# Side-chain changes in a nanobody against an ETS domain-containing protein

The target, an ETS domain-containing protein or one domain of it: NGPIQLWQFLLDLLMNPNYCHVIAWTGDGWEFKLINPDKVAELWGRQKCKPKMNYEKLSRGLRYYYDKKIIIKTAGKRYVYRFICDMKQLVMSDSPSEL

The starting binder, a nanobody: EVQLVESGGRLVRTGGSLRLSCAASGRTFSDYNMGWFRQAPGKEREVVAAILGNNGPSWHADFVKGRFTISRDNAKNTVYLQMNSLKPEDTAVYYCAAFTFGFIWGEDEVYWGQGTQVTVSS

A model of the two together, with the target as the first chain:
């Protein structure tokens, strides 16, 4: 019901098999890797109608989530992040209509 | 189109264990999100657990956490629900689901199995 947020966009990409070469779960819980960070940023830019979007700007958006307890960076691993919010509650808040 | 067939539901005593299986037809099973839902008489269907496709994570409803575990075997196109420490309130028809959804590209599709009855006796 509002404009799509970056975390929702990333989750959409992660759940769409057509993008498995661009972004993927690492296999460690809710951890994911931007396999092609420039392509992720390009796709995000198209979604937001911001053609100059790039990974530097996208990564600033991800850092905003650290204080909000939505996503954090995995230390020591390039382009690797983790959802840390209660994803069940986010997905389940509209569960009868969405699942 | 995906067809799902659940099995393993039966009568079991309180404290017992069961393993439900859901066989899926389809070549790209590993890409689908899979879930287990249940519906007791007079109640709304509720999600029990889900496991995301593309090697994604799993999650479990709070009322089953620590007791139920969802898993998948992509080589066998099968999703499982291991149910331990069963209680009478777990009595329900359990349904397997395969689904896609998206906030952007989302044509939400959900495919349901026929259900398998689990009855937990006192």

The site on the target is largely helical. It offers hydrophobic surface around Met15, Trp25 and Trp30, around Ile4, Trp7 and Phe9, and along the helix carrying Leu90, Val91 and Met92, which leads into a loop. Charged and polar residues lie among these patches.

Residues are numbered sequentially along each chain, not by an antibody scheme. All structures and binding outcomes here come from computation, and none has been measured. Each step makes one change to the parent sequence, meaning the best design up to that point.

## L52V

Does L52V improve or worsen predicted binding to the target?

It worsens it. In the parent sequence, Leu52 of the binder's CDR2 loop rests against target Met15 and Trp30. With valine, the binder has no reliably modelled position. Valine is also hydrophobic, but may be too short to reach this patch, and Leu52 stays.

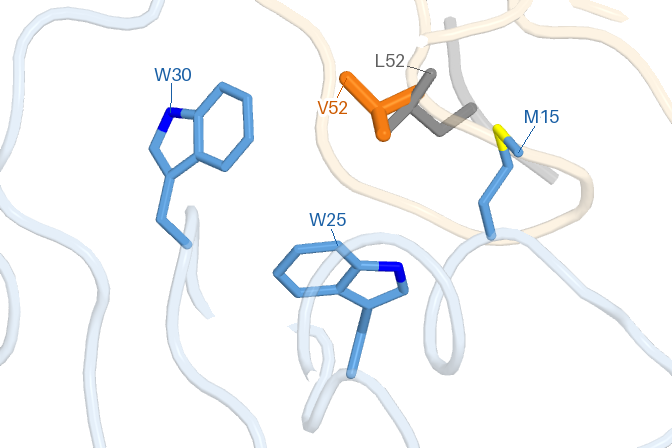
L52V, with the old side chain in gray, the new one in orange, and target Met15, Trp25 and Trp30 in blue. The close-ups each come from a single predicted structure, whose polar contacts are dashed; the text counts only contacts that most of the models share.

## N55V

Is binding expected to be tighter or looser after N55V?

Looser, so the change is dropped. Asn55 in CDR2 only grazes target Trp25, and the valine variant cannot be placed with confidence. So slight a contact does not explain the loss. Asparagine tolerates turn conformations that valine resists, so loop shape may be involved.

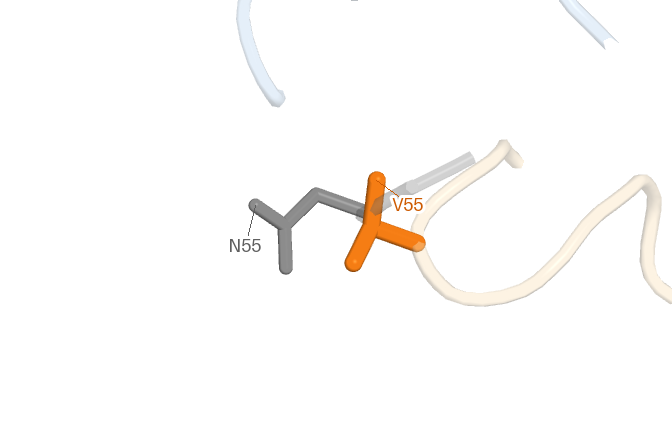
N55V, with no target residue near enough to be drawn.

## L52Y

Is the binder with L52Y predicted to be weaker or stronger?

Weaker. Tyrosine puts a large ring and a hydroxyl where leucine meets target Met15 and Trp30, and no dependable pose emerges. Since a smaller and a larger residue both lose ground, this spot probably needs a close fit. Leu52 is retained.

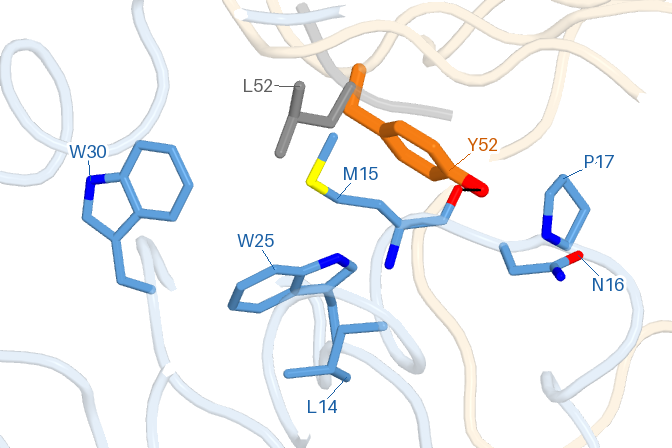
L52Y beside target Leu14, Met15, Asn16, Pro17, Trp25 and Trp30.

## S58Y

In modelled binding, is S58Y an improvement or a regression from the parent sequence?

A regression, and Ser58 stays. This CDR2 serine makes only glancing contact with target Trp30. The variant's placement is uncertain, so its contacts offer no explanation, though a bulky ring could crowd neighboring residues.

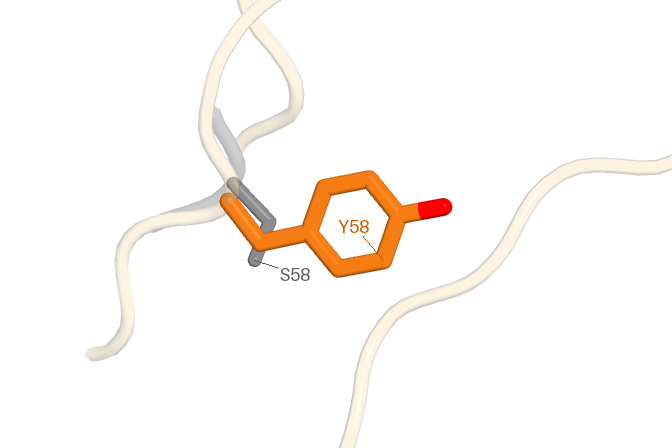
S58Y, with no target residue within drawing range.

## I104K

Is the I104K variant likely to gain or lose affinity?

It is predicted to lose affinity. Ile104 in CDR3 lies against target Ile4, Phe9 and Gln47, and its backbone hydrogen-bonds to target Asp12. The lysine variant finds no convincing pose. A charge is probably unwelcome on this mostly nonpolar surface, even with an aspartate nearby. Ile104 remains.

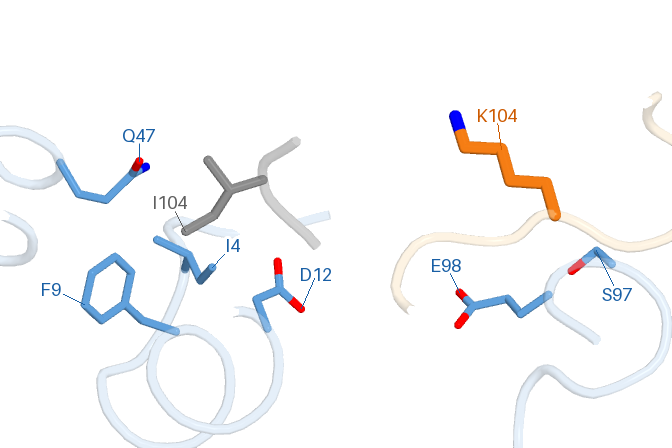
I104K laid onto the earlier design's pose, with target Ile4, Phe9, Asp12 and Gln47.

## D108R

Does D108R improve or worsen modelled binding?

It improves it greatly, and the variant becomes the parent sequence. Asp108 in CDR3 has no lasting contact with the target, whereas Arg108 hydrogen-bonds to the backbone of target Met92. Arginine is longer and, unlike aspartate, can donate hydrogen bonds to backbone carbonyls.

The binder also shifts. Its Val47, Asn54 and Phe99 gain contact with target Lys88, Met15 and Val91, respectively. Its Trp59 leaves target Met92, its Trp105 leaves target Phe9, and its Asp62 loses a salt bridge to target Lys88. The gain may reflect this repositioning as well as the new bond.

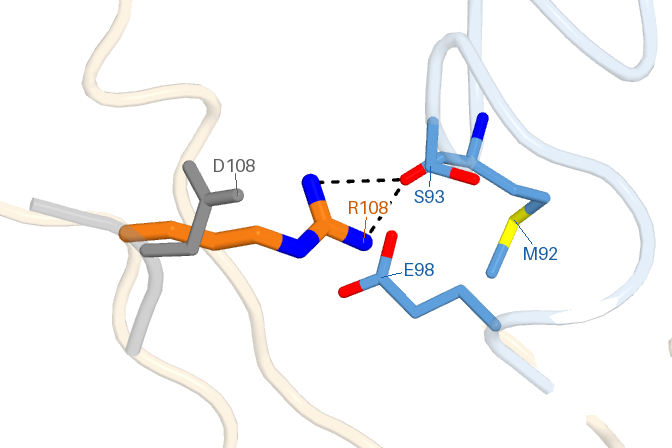
D108R, with the old binder laid onto the new pose, beside target Met92, Ser93 and Glu98.

## W105T

Tighter or looser predicted binding after W105T?

Tighter, and Thr105 is carried forward. Trp105 in CDR3 leans on target Asp12 and Leu13, while threonine makes no persistent contact. Binder Trp112 now reaches target Pro96, although binder Phe37 and Phe99 part from target Met92 and Val91. These contacts do not clearly explain the gain; shedding a bulky ring may let CDR3 settle more comfortably.

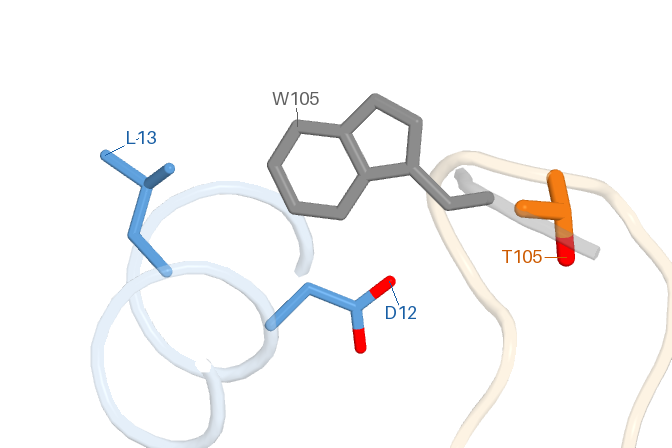
W105T next to target Asp12 and Leu13.

## S58A

Weaker or stronger in the prediction: the binder with S58A?

Neither. Alanine brushes target Trp30 just as serine does, suggesting that the hydroxyl contributes little and that tyrosine's problem is bulk. Binder Val110 and Trp112 pick up contacts with target Leu99, including a hydrogen bond from Trp112 to its backbone, without evident benefit. The parent sequence keeps Ser58.

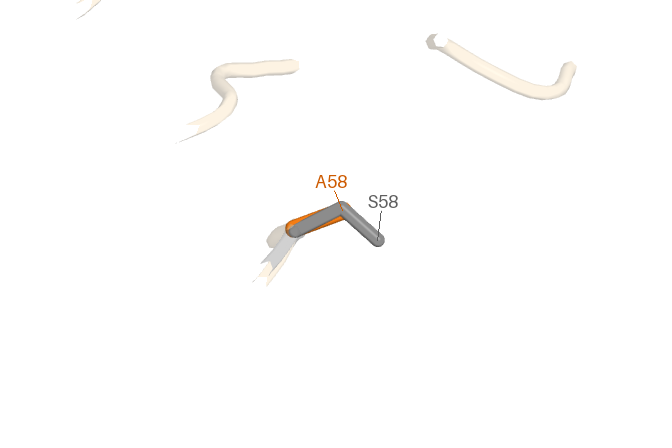
S58A, with no target residue close enough to show.

## P57V

For computed binding, is P57V an improvement or a regression?

A regression, so Pro57 stays. This CDR2 proline sits against target Trp25, Gly29 and Trp30, and valine loses Trp25. Binder Asn54 and Asn55 engage that tryptophan instead, but Asn54 leaves target Pro17, and binder Leu52 trades target Met15 for Met87. Proline's rigid ring probably helps hold its neighbors in place.

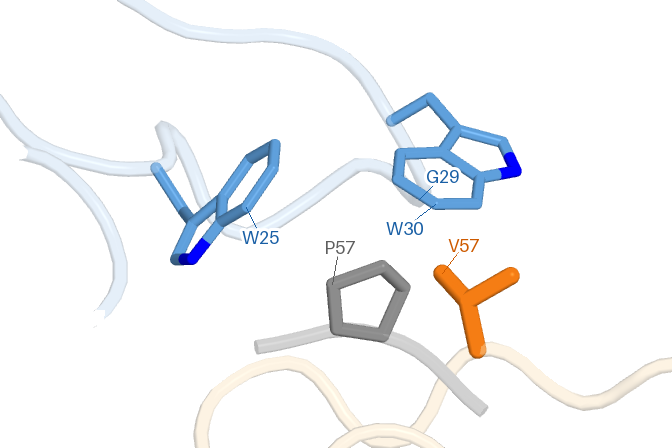
P57V against target Trp25, Gly29 and Trp30.

## N54M

Should the N54M variant be expected to gain or lose affinity?

It is expected to lose affinity and is set aside. Asn54 in CDR2 hydrogen-bonds to the backbone of target Leu14 and touches Met15 and Pro17. Methionine holds no stable contact, and binder Trp112 also loses target Pro96. The short amide seems to supply an anchor that a flexible nonpolar chain cannot.

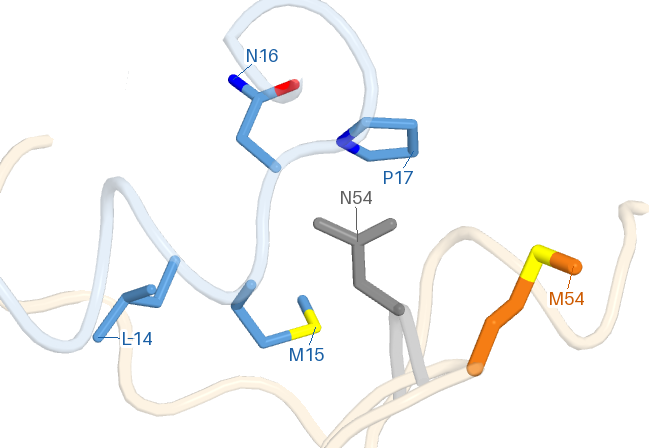
N54M near target Leu14, Met15, Asn16 and Pro17.

## L52E

Does L52E improve or worsen computed binding?

It worsens it sharply. Leu52 now contacts target Met15, Trp25 and Trp30; glutamate keeps the tryptophans but loses Met15. Binder Asn54 also leaves that methionine, while binder Thr100 moves against it. Burying a carboxylate in a hydrophobic patch is probably costly. Leucine stays, apparently suiting the spot in both size and chemistry.

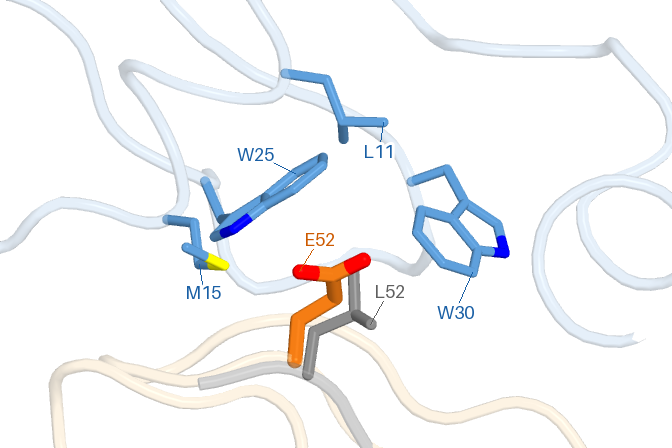
L52E among target Leu11, Met15, Trp25 and Trp30.

## F103T

Is modelled binding tighter or looser after F103T?

Much looser, and Phe103 is kept. Its ring, in CDR3, nestles among target Ile4, Trp7, Gln8, Asp12 and Leu90, and its backbone hydrogen-bonds to Asp12. The threonine variant yields no trustworthy pose. A small polar side chain presumably leaves much of this space empty.

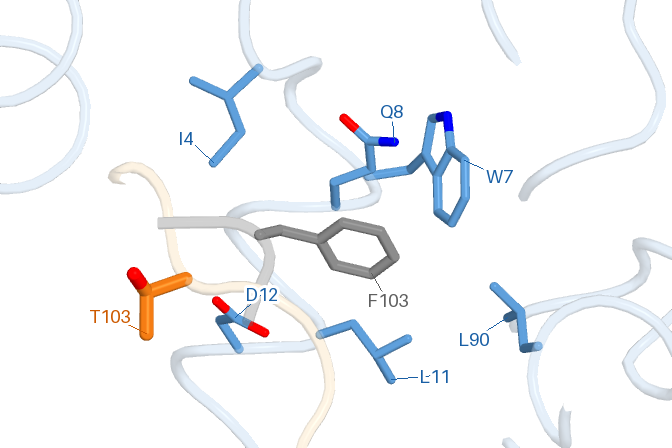
F103T laid onto the earlier design's pose, with target Ile4, Trp7, Gln8, Asp12 and Leu90.

## G56I

Is the binder with G56I expected to be weaker or stronger?

Much weaker, so Gly56 remains. This CDR2 glycine scarcely meets target Trp25, whereas isoleucine presses on both Trp25 and Met15. The pose moves: binder Phe37 and Phe99 replace Val47 and Ala50 on target Val91, binder Trp59 reaches target Trp30, and binder Asn33 loses target Met15. The added contact seems to cost the overall fit, perhaps because the loop needs glycine's compactness or backbone freedom.

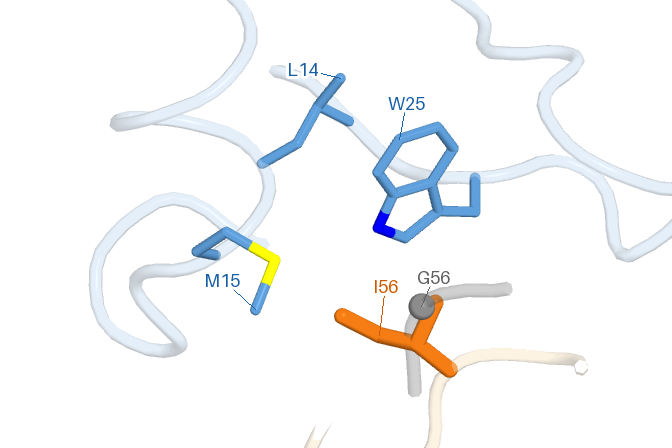
G56I beside target Leu14, Met15 and Trp25.

## V110R

In predicted binding, is V110R an improvement or a regression from the parent sequence?

An improvement, and Arg110 joins the parent sequence. Val110 in CDR3 touches target Pro96. Arginine instead forms a salt bridge with target Asp94 and hydrogen-bonds to the backbone of Val91 and Ser93. Binder Phe37 and Phe99 regain target Met92 and Val91, while binder Trp112 loses target Pro96. The likely benefit is a long, positive side chain matching an acidic loop with accessible carbonyls.

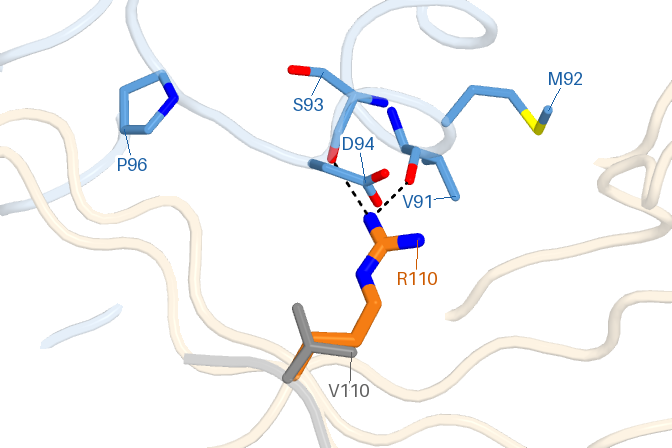
V110R with target Val91, Met92, Ser93, Asp94 and Pro96.

## G53Y

Is affinity likely to rise or fall with G53Y?

It is predicted to fall steeply. Gly53 in CDR2 only skims target Met15 and Trp25. Tyrosine lies along target Met15, Asn16 and Pro17 and hydrogen-bonds to the backbone of Leu14 and Asn16. However, the binder shifts, its Leu52 losing target Met15 and its Val47 and Ala50 losing target Val91. The ring may wedge these hydrophobic contacts apart. Gly53 stays.

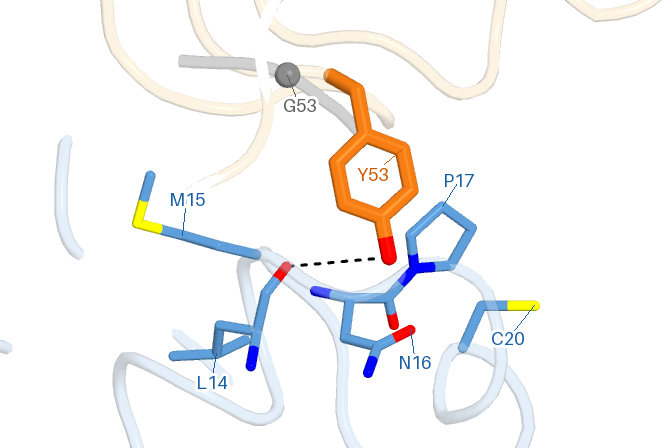
G53Y near target Leu14, Met15, Asn16, Pro17 and Cys20.

## F103I

Is F103I predicted to improve or worsen binding?

To worsen it greatly. Phe103 in the parent sequence now also reaches target Pro96 and Leu99. Isoleucine keeps target Ile4, Asp12 and Pro96, along with the backbone hydrogen bond, but loses Trp7, Gln8, Leu90 and Leu99. Binder Asn54, Trp59 and Phe99 also lose target Met15, Met87 and Val91, respectively. Together with F103T, this suggests that the broad ring matters beyond hydrophobicity alone. Phe103 is retained.

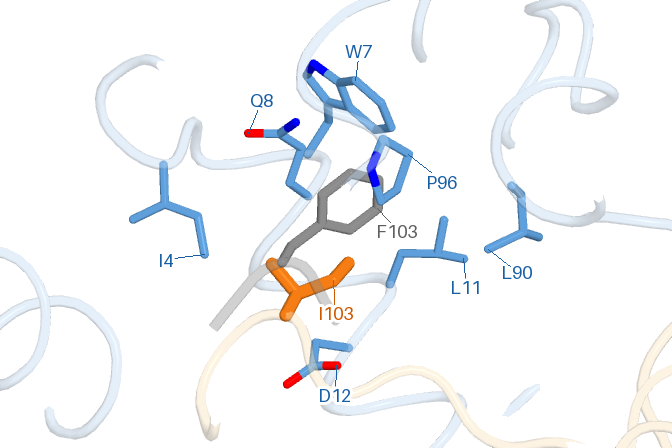
F103I among target Ile4, Trp7, Gln8, Asp12, Leu90 and Pro96.

## F99V

Tighter or looser computed binding after F99V?

Looser, so the change is not kept. Phe99 in CDR3 rests on target Val91, while valine meets Met92 instead. Binder Asn33 and Leu52 take over from Val47 and Ala50 on target Val91, Ala50 moves to target Met92, and binder Trp59 leaves target Met87. The larger ring probably keeps this helix better aligned with the binder.

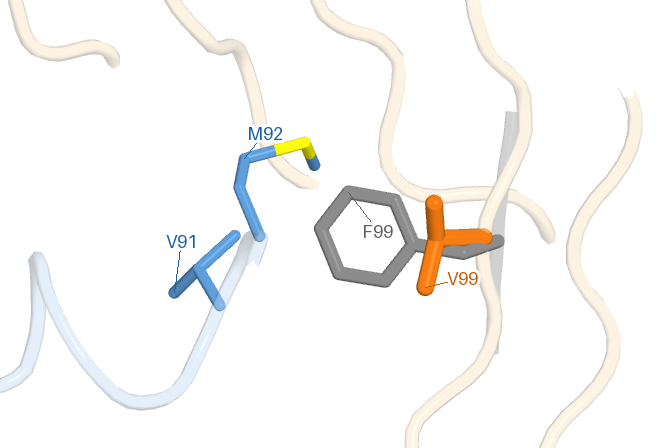
F99V beside target Val91 and Met92.

## The design with W105T, D108R and V110R

The best design of the series combines W105T, D108R and V110R, all in CDR3. It is predicted to bind far better than the starting binder, and its interface is modelled with confidence.

Its sequence: EVQLVESGGRLVRTGGSLRLSCAASGRTFSDYNMGWFRQAPGKEREVVAAILGNNGPSWHADFVKGRFTISRDNAKNTVYLQMNSLKPEDTAVYYCAAFTFGFITGERERYWGQGTQVTVSS

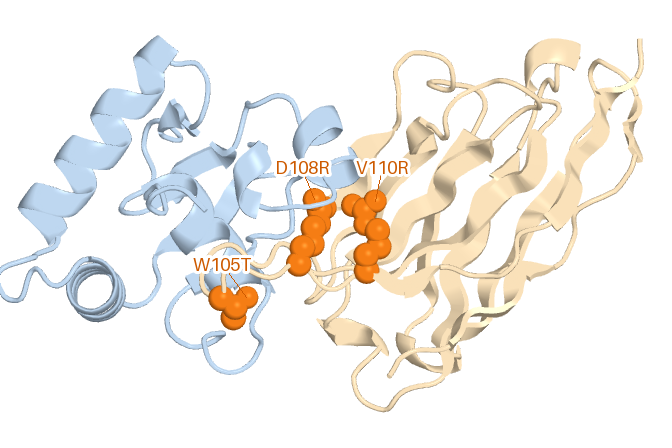
The whole final complex, with the target in pale blue, the binder in pale orange, and the W105T, D108R and V110R side chains as orange spheres.

## What this target wants from a binder

The predictions favor arginines at binder positions 108 and 110, facing the end of a target helix and the loop beyond it. In the final design, Arg108 hydrogen-bonds to the backbone of target Leu90 and Ser93, while Arg110 bonds to the backbone of target Val91 and Ser93 and pairs with Asp94.

They also favor well-fitted hydrophobic side chains. Binder Phe103 spans the space between target Ile4, Trp7 and Leu90, with Ile104 alongside on target Phe9 and both backbones bonded to target Asp12. Binder Phe99 covers target Val91, joined by framework Phe37 and Val47, which no step tests. In CDR2, the preferred arrangement is a medium-sized Leu52 and a rigid Pro57 over target Trp25 and Trp30, with the Asn54 amide anchored to the backbone of target Leu14.

On the binder, the predictions argue against bulky residues at 53, 56 and 58, valine at 55, glutamate at 52, lysine at 104, and smaller replacements for the rings at 99 and 103. They prefer threonine to tryptophan at 105. Extra local contact can come with worse predicted binding, so each side chain is best judged by how the whole interface fits around it.